User: What is the target?

Model: It is a cold shock domain-containing protein, or one domain of it. Its site is a sheet with exposed aromatic side chains, bordered by charged loops and a short helix.

User: Here is the target: MSNIIHGLVKWFDGNRGFGFITPNDGSKEVFVHYSEIKNTHYQVLYEGQEVSYTPFQGMKGNTATNVVVLNS

And the starting nanobody: QVQLVESGGGLVQPGGSLRLSCAASGFTDDIFFMAWFRQAPGKEREGVSWLFLGDGRTTYVDSVKDRFTISRHNANNTVYLQMNMLKPEDTAIYYCAAFVLTGTSTKLTIYEYWGQGTQVTVSS

Modelled complex:
Amino acid sequence: MSNIIHGLVKWFDGNRGFGFITPNDGSKEVFVHYSEIKNTHYQVLYEGQEVSYTPFQGMKGNTATNVVVLNS
Amino acid sequence: QVQLVESGGGLVQPGGSLRLSCAASGFTDDIFFMAWFRQAPGKEREGVSWLFLGDGRTTYVDSVKDRFTISRHNANNTVYLQMNMLKPEDTAIYYCAAFVLTGTSTKLTIYEYWGQGTQVTVSS
């Protein structure tokens, strides 16, 4: 089973195609590339959105995979 | 110190090909990813292709998928963009960019470096 984490979008730059998520548990911020965003029309995130994701441990630290925007 | 130097732009007919090169030098930290962006007249700069240097993953925007290929030279920090089946809508200034990811125990910072751009014109 995948380890799914919740977090809030810190910021996302649609022109550059990436941003960062602040995990809800206070752990290190994770990088997100637009290609990992699964359930939005334009693969864009906005500051403060709640998301779920699977962390992937890369050589430079955690990145977010399978990023899903959660409904309120 | 840090330099990104693009080359390979030019004028080409529709259906033609060009290969862009970007030589990166002067970096003291590992580059997280390199990317090609483009800006057409009157439009905002948009991402085209990304190459993540740690694992070699590549990504493309849908409009260039299957026509453009990003790659790297293993012997140095040079990335290429092979552009095939070029269309007039691909006309733009193409920019090479490199991104360095650093951070503390809880926060990440990304630093971005840009080349001067190289013109690609697709016209009959």
């Amino acid at each position: 089973m995948s380890n799914i984490i919740h977090g809030l979008v810190k910021w996302f730059d649609g022109n550059r195609g990436f941003g960062f998520i602040t995990p809800n548990d206070g752990s290190k911020e994770v990088f997100v590339h637009y290609s990992e965003i699964k359930n939005t029309h334009y693969q864009v995130l906005y500051e403060g959105q709640e998301v779920s994701y699977t962390p992937f441990q890369g050589m430079k630290g955690n990145t977010a995979t399978n990023v899903v925007v959660l409904n309120s | 110190q840090v330099q990104l130097v693009e080359s390979g732009g030019g004028l080409v007919q529709p259906g033609g090909s060009l290969r862009l090169s970007c030589a990166a030098s002067g970096f003291t930290d590992d580059i997280f990813f390199m990317a090609w962006f483009r800006q057409a007249p009157g439009k905002e700069r948009e991402g085209v292709s990304w190459l993540f240097l740690g694992d070699g993953r590549t990504t493309y925007v849908d409009s260039v998928k299957d026509r453009f290929t990003i790659s790297r030279h293993n012997a140095n920090n040079t990335v290429y963009l092979q552009m095939n089946m070029l269309k007039p809508e691909d006309t733009a200034i193409y920019y090479c960019a490199a991104f360095v990811l650093t951070g503390t125990s809880t926060k990440l910072t990304i630093y971005e470096y840009w080349g001067q751009g190289t013109q690609v014109t697709v016209s009959s």

How do they meet?

Model: All structures and changes in binding here are computed, with none measured. Numbering is sequential along each chain, not by an antibody scheme, and residues are the binder's unless marked as the target's.

Phe33, Phe52, Phe99, Leu101, Leu108 and Ile110 cover the target's aromatic patch of Trp11, Phe18, Phe20 and Phe31. Around it, Asp30, Arg57 and Glu112 form salt bridges with target Lys60, Glu36 and Arg16, respectively.

User: What does phenylalanine in place of Leu108 do?

Model: The modelled interface deteriorates. In CDR3, leucine lies against target Phe20, Lys28, Glu29 and Val30. The ring loses Val30 and the backbone hydrogen bond to Glu29, and Thr106 also loses its bond there, suggesting that the bulk displaces the loop. The starting design remains the incumbent, the best so far, from which each mutant is made.

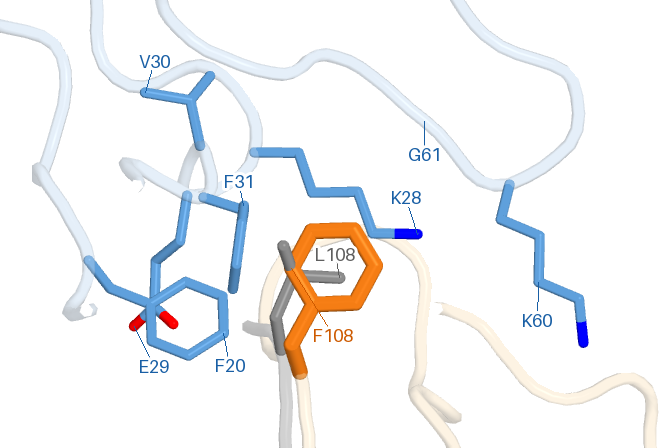
Phenylalanine (orange) in place of Leu108 (gray), with target residues including Phe20, Glu29 and Val30 in blue. Only one of the repeated predictions is pictured each time, with dashes for its possible hydrogen bonds; the text counts only contacts that most of the models share.

User: And valine in place of Phe99?

Model: This mutant is far less likely to bind, by the model. The CDR3 ring rests on target Phe18, which valine is probably too short to reach, though the mutant has no reliable placement to confirm that.

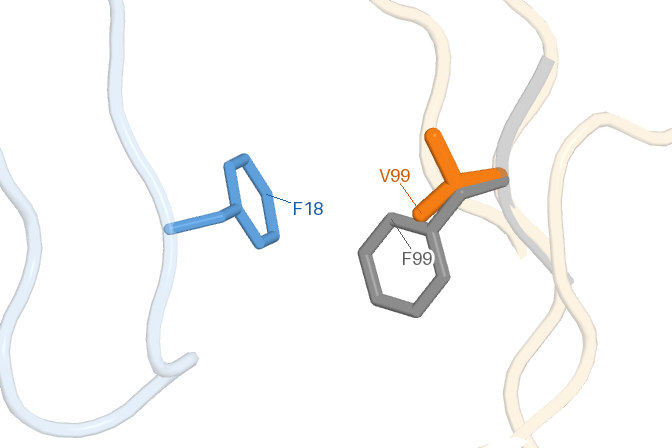
Valine in place of Phe99, overlaid on the earlier pose beside target Phe18.

User: What about tyrosine in place of Phe32 and glutamate in place of Leu101?

Model: They are predicted to destabilize the complex greatly. Phe32 in CDR1 contacts target Phe31 and Lys60, while Leu101 in CDR3 meets target Phe20. The new contacts are uncertain; burying a charge against an aromatic ring may be costly, but neither edit is isolated.

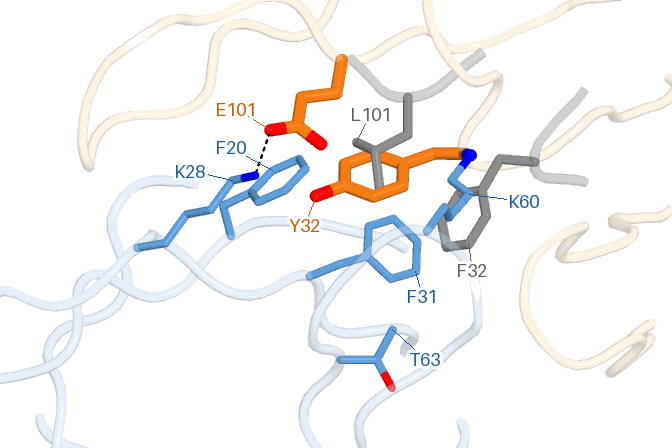
Tyrosine in place of Phe32 and glutamate in place of Leu101, near target Phe20, Phe31 and Lys60.

User: Isoleucine in place of each of Phe33, Thr59 and Phe99, with tyrosine in place of Arg57?

Model: The modelled interface deteriorates sharply, leaving no dependable pose. The original phenylalanines cover target Phe18 and Phe31; in CDR2, Thr59 meets target His33 and Tyr34, and Arg57 pairs with target Glu36. Losing either rings or charge could matter.

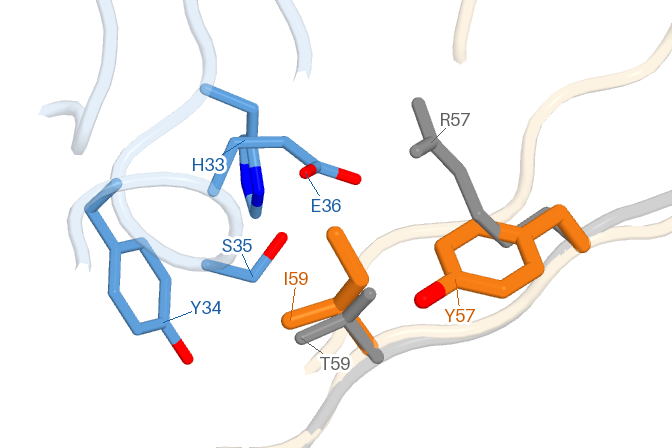
Isoleucine in place of Thr59 and tyrosine in place of Arg57, overlaid on the earlier pose near target His33, Tyr34 and Glu36.

User: Alanine in place of Thr104 and glycine in place of Ser105?

Model: The modelled interface improves, and this mutant becomes the incumbent. Position 104 gives up its backbone hydrogen bond to target Lys28, which 105 still only grazes, but Thr106 now settles against target Ser27 and Lys28. Smaller residues may let CDR3 sit more comfortably.

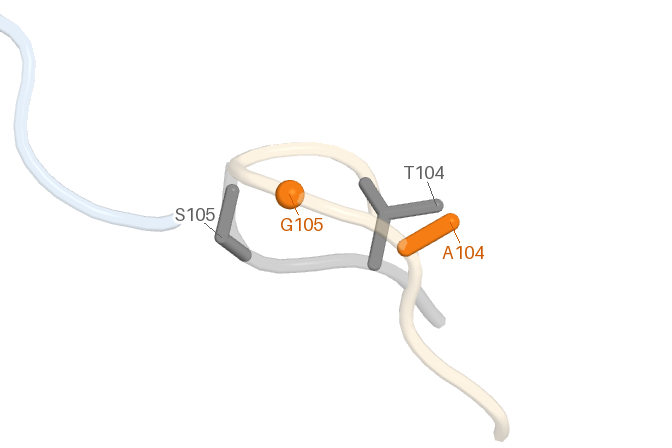
Alanine in place of Thr104 and glycine in place of Ser105, with no target residue near enough to draw.

User: Glycine in place of Asp30, serine in place of Gly105, and isoleucine in place of both Thr106 and Leu108?

Model: By the model, binding becomes less likely. Position 30 loses its faint touch on target Met59 and Lys60, and 108 trades target Val30 for Lys28. Contacts at 105 and 106 persist, so no single cause stands out.

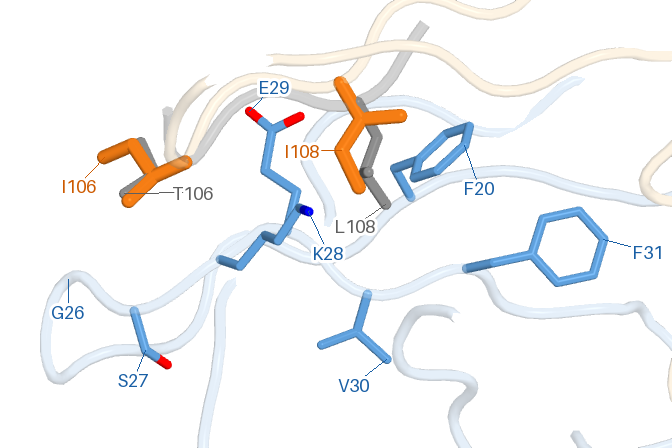
Isoleucine in place of Leu108 and Thr106, near target Phe20, Ser27 and Glu29.

User: What happens with aspartate in place of Phe32?

Model: Predicted binding is about the same, so the incumbent stays. Aspartate leaves target Phe31 for Met59 and a salt bridge with Lys60. Leu101 takes up contact with that ring, and the Asp30 and Leu101 backbones bond to the lysine. These gains may offset the lost aromatic packing.

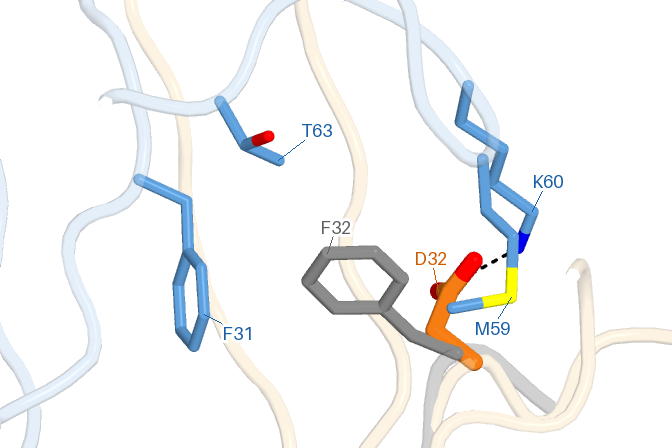
Aspartate in place of Phe32, near target Phe31, Met59 and Lys60.

User: Arginine in place of Phe32, tryptophan in place of Phe99, alanine in place of Gly105 and phenylalanine in place of Leu108?

Model: Strong destabilization is predicted, with no trustworthy arrangement. Larger rings could crowd target Phe18 and Phe20, where Phe99 and Leu108 sit, and arginine could repel target Lys60.

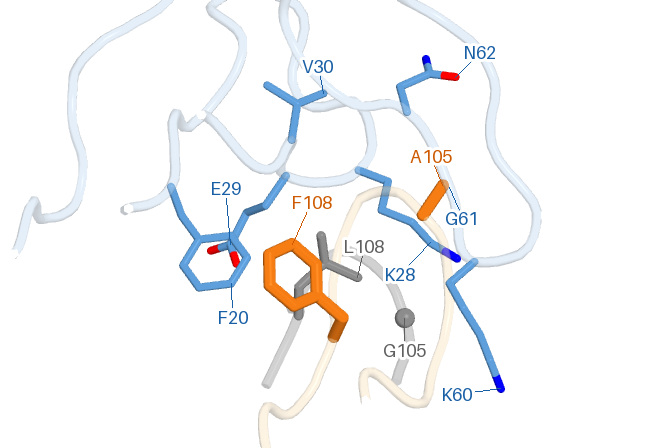
Phenylalanine in place of Leu108 and alanine in place of Gly105, overlaid on the earlier pose near target Phe20, Lys28 and Glu29.

User: Methionine in place of Phe52 and leucine in place of Phe99?

Model: The model makes this mutant much less likely to bind and cannot place it firmly. Phe52 in CDR2 meets target Phe31 and His33, and Phe99 meets target Phe18. Both replacements are hydrophobic, which suggests that ring shape matters too.

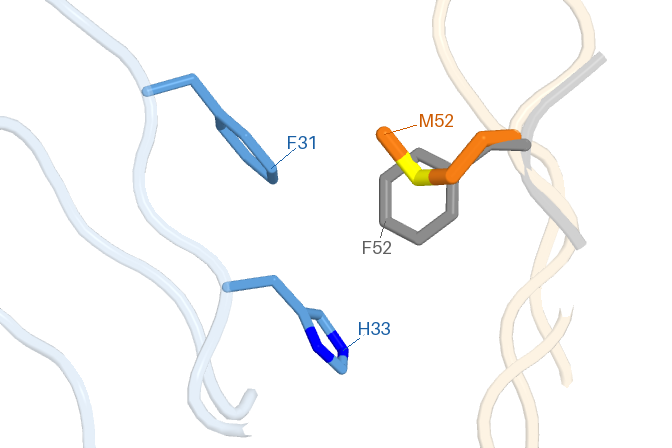
Methionine in place of Phe52, near target Phe31 and His33.

User: Isoleucine in place of Thr28, arginine in place of Lys107, and aspartate in place of both Thr102 and Glu112?

Model: These are predicted to destabilize the complex. Lys107's salt bridge to target Glu29 gives way to an arginine near target Lys10, a possible repulsion. The shorter Asp112 keeps the bridge to target Arg16 but loses the packing. Positions 28 and 102 make no lasting contact either way.

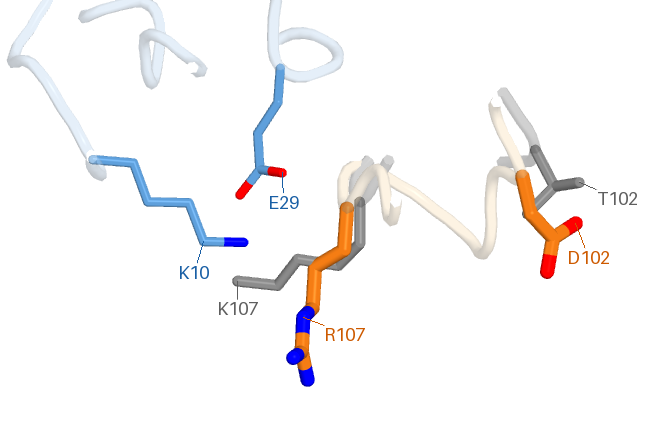
Arginine in place of Lys107 and aspartate in place of Thr102, with target Lys10 and Glu29.

User: How about tyrosine in place of Trp50?

Model: It is predicted to stabilize the complex and joins the incumbent. This CDR2 ring still lies against target His33 and Tyr34, and adds a hydrogen bond to the backbone of target Arg16, plausibly through its hydroxyl. Arg57 and Thr59 also gain contact with target Ser35.

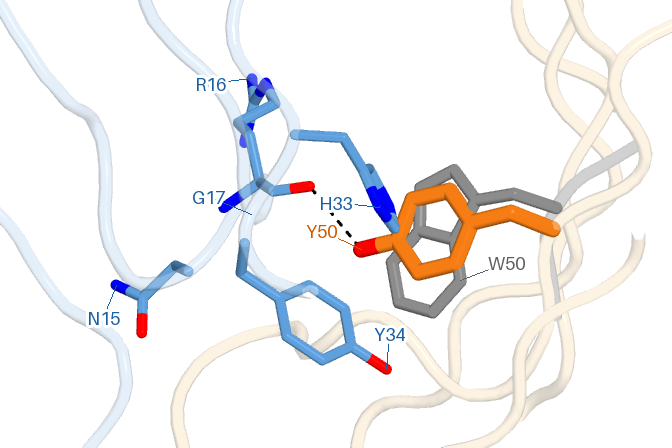
Tyrosine in place of Trp50, near target Arg16, His33 and Tyr34.

User: Asparagine in place of Asp30, tryptophan in place of Tyr50, lysine in place of Arg57 and glycine in place of Leu108?

Model: The modelled interface deteriorates severely, and the new contacts are unresolved. Glycine removes the side chain lying on target Phe20, and tryptophan undoes the previous gain. Asp30's contact with target Lys60 and Arg57's with Ser35 and Glu36 on the target could also change.

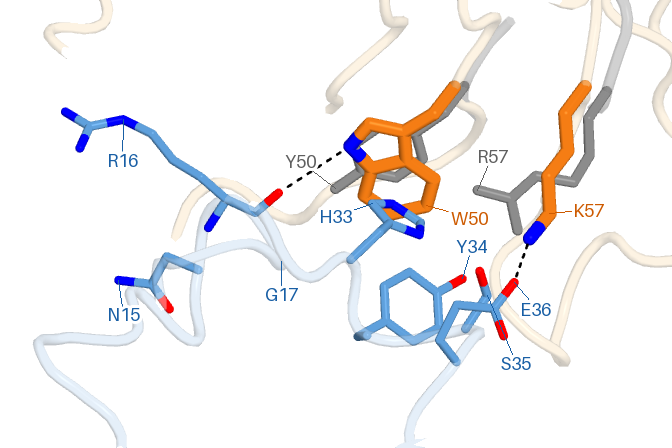
Tryptophan in place of Tyr50 and lysine in place of Arg57, near target Arg16, Tyr34 and Glu36.

User: Leucine in place of Phe33, asparagine in place of Tyr50, tyrosine in place of Phe99 and lysine in place of Thr106?

Model: Binding is far less likely, by the model. The edits alter rings facing target Phe18, Phe31, His33 and Tyr34, and add positive charge beside target Lys28. Without a credible pose, the cause stays open.

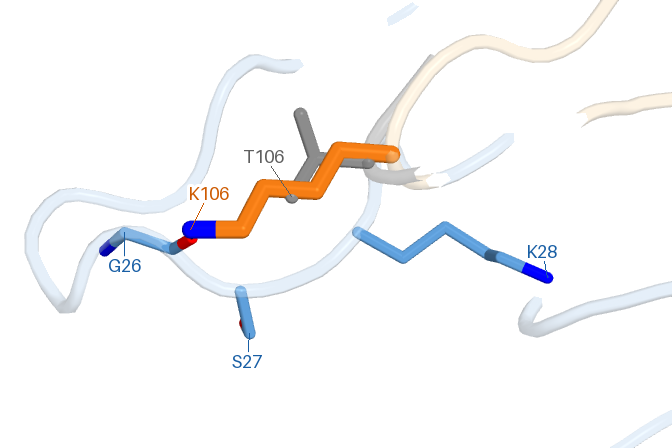
Lysine in place of Thr106, near target Gly26, Ser27 and Lys28.

User: Glutamine in place of Asp30 and aspartate in place of Phe32?

Model: The pair is predicted to destabilize the complex badly, leaving its geometry unclear. The original residues touch target Lys60 and Phe31, respectively. Asp32 alone is neutral in an earlier incumbent, so suspicion falls on Gln30 or the combination.

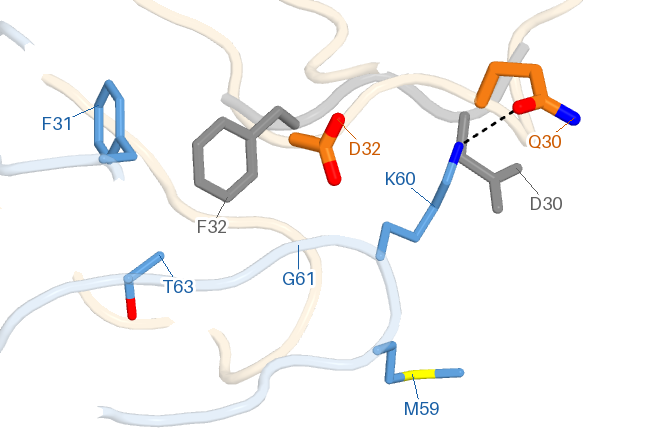
Glutamine in place of Asp30 and aspartate in place of Phe32, near target Phe31 and Lys60.

User: Glycine in place of Phe33 and tryptophan in place of Phe52?

Model: The modelled interface deteriorates greatly, with no settled pose. Both original rings meet target Phe31. Glycine may leave a hollow there and over target Phe18, while tryptophan may crowd target His33.

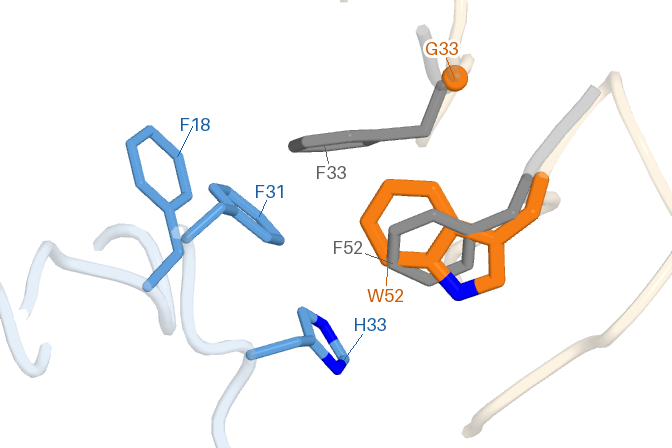
Glycine in place of Phe33 and tryptophan in place of Phe52, overlaid on the earlier pose near target Phe18, Phe31 and His33.

User: Aspartate in place of Phe32, histidine in place of Leu53, lysine in place of Arg57 and threonine in place of Ala104?

Model: This mutant is more likely to bind, by the model, and becomes the incumbent. Asp32 again swaps target Phe31 for a salt bridge to Lys60, with the same gains at Asp30 and Leu101. Lys57 preserves the bonds to target Ser35 and Glu36, His53 newly brushes target Met59, and position 104 still lacks steady contact. Framework Gly47 and Tyr60 lose backbone bonds to the target. No single edit can take the credit.

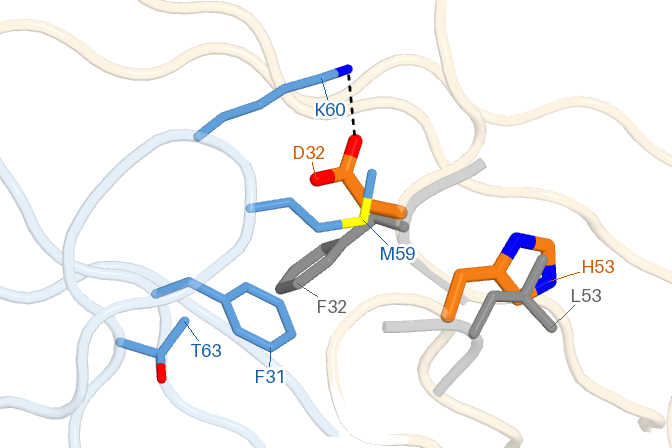
Aspartate in place of Phe32 and histidine in place of Leu53, near target Phe31, Met59 and Lys60.

User: Tryptophan in place of Asp29 and leucine in place of Phe33?

Model: A large destabilization is predicted, without a reliable structure. In CDR1, Asp29 only skims target Lys60, whereas Phe33 covers target Phe18 and Phe31, making the lost ring the likelier, though unproven, cause.

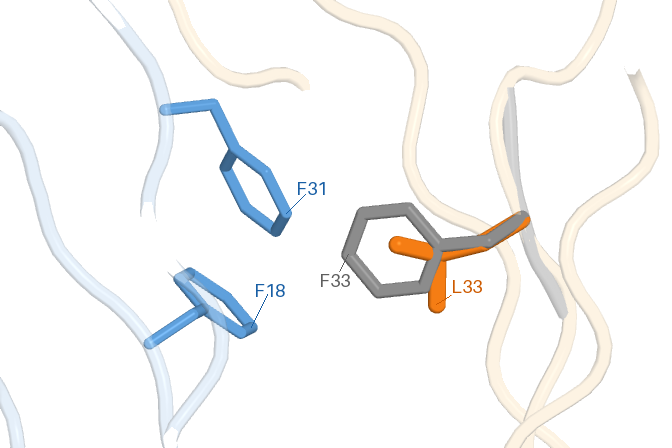
Leucine in place of Phe33, overlaid on the earlier pose near target Phe18 and Phe31.

User: And alanine in place of Tyr50?

Model: By the model, it is much less likely to bind, and its position is uncertain. A methyl group presumably replaces neither the ring against target His33 and Tyr34 nor the hydrogen bond to target Arg16.

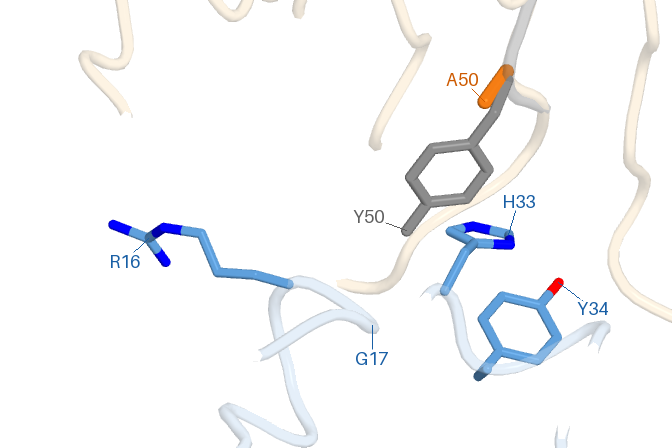
Alanine in place of Tyr50, overlaid on the earlier pose near target Arg16, His33 and Tyr34.

User: Tryptophan in place of Tyr50 and aspartate in place of Glu112?

Model: The modelled interface deteriorates. Tryptophan keeps the ring packing but bonds to target His33 instead of Arg16. Asp112 retains its salt bridge, yet it and Trp114 no longer lie against that arginine, so a looser hold there may be responsible.

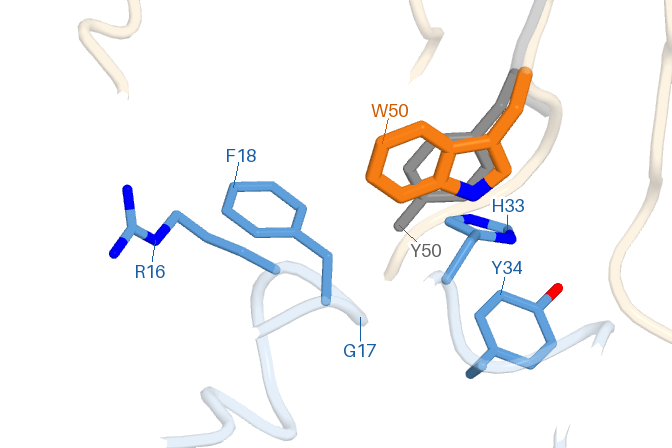
Tryptophan in place of Tyr50, near target Arg16, His33 and Tyr34.

User: Which design is best overall?

Model: The incumbent, far more likely to bind than the start by the model, is: QVQLVESGGGLVQPGGSLRLSCAASGFTDDIDFMAWFRQAPGKEREGVSYLFHGDGKTTYVDSVKDRFTISRHNANNTVYLQMNMLKPEDTAIYYCAAFVLTGTGTKLTIYEYWGQGTQVTVSS

It carries Asp32, Tyr50, His53, Lys57 and Gly105, with position 104 back to threonine. Confidence in its predicted interface is moderate.

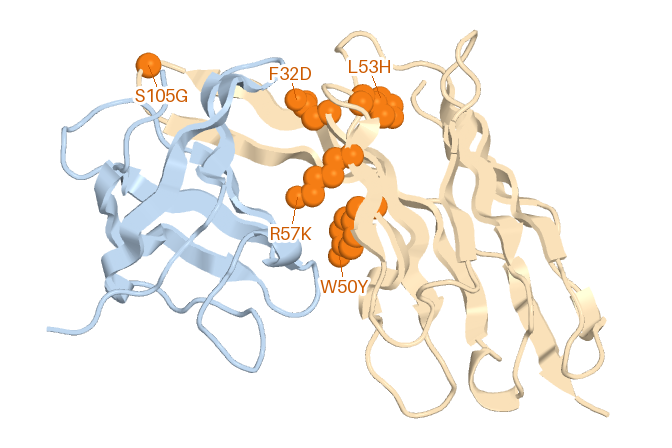
The final complex, with the target pale blue, the binder pale orange and side chains that differ from the start as orange spheres.

User: What does this target want from a binder?

Model: The predictions favor a hydrophobic center over the target's aromatic patch, with phenylalanine at 99, leucine at 108 and, on evidence from combined edits only, Phe33, Phe52 and Leu101. At 50 they favor tyrosine, which offers both a ring and a hydrogen bond.

At the rim they favor complementary charges: aspartates at 30 and, in the right company, 32 near target Lys60, a positive residue at 57 for target Glu36, and glutamate at 112 for target Arg16. They argue against shrinking the central rings or enlarging Leu108 and, less certainly, against burying charge or placing positive side chains beside the target's lysines.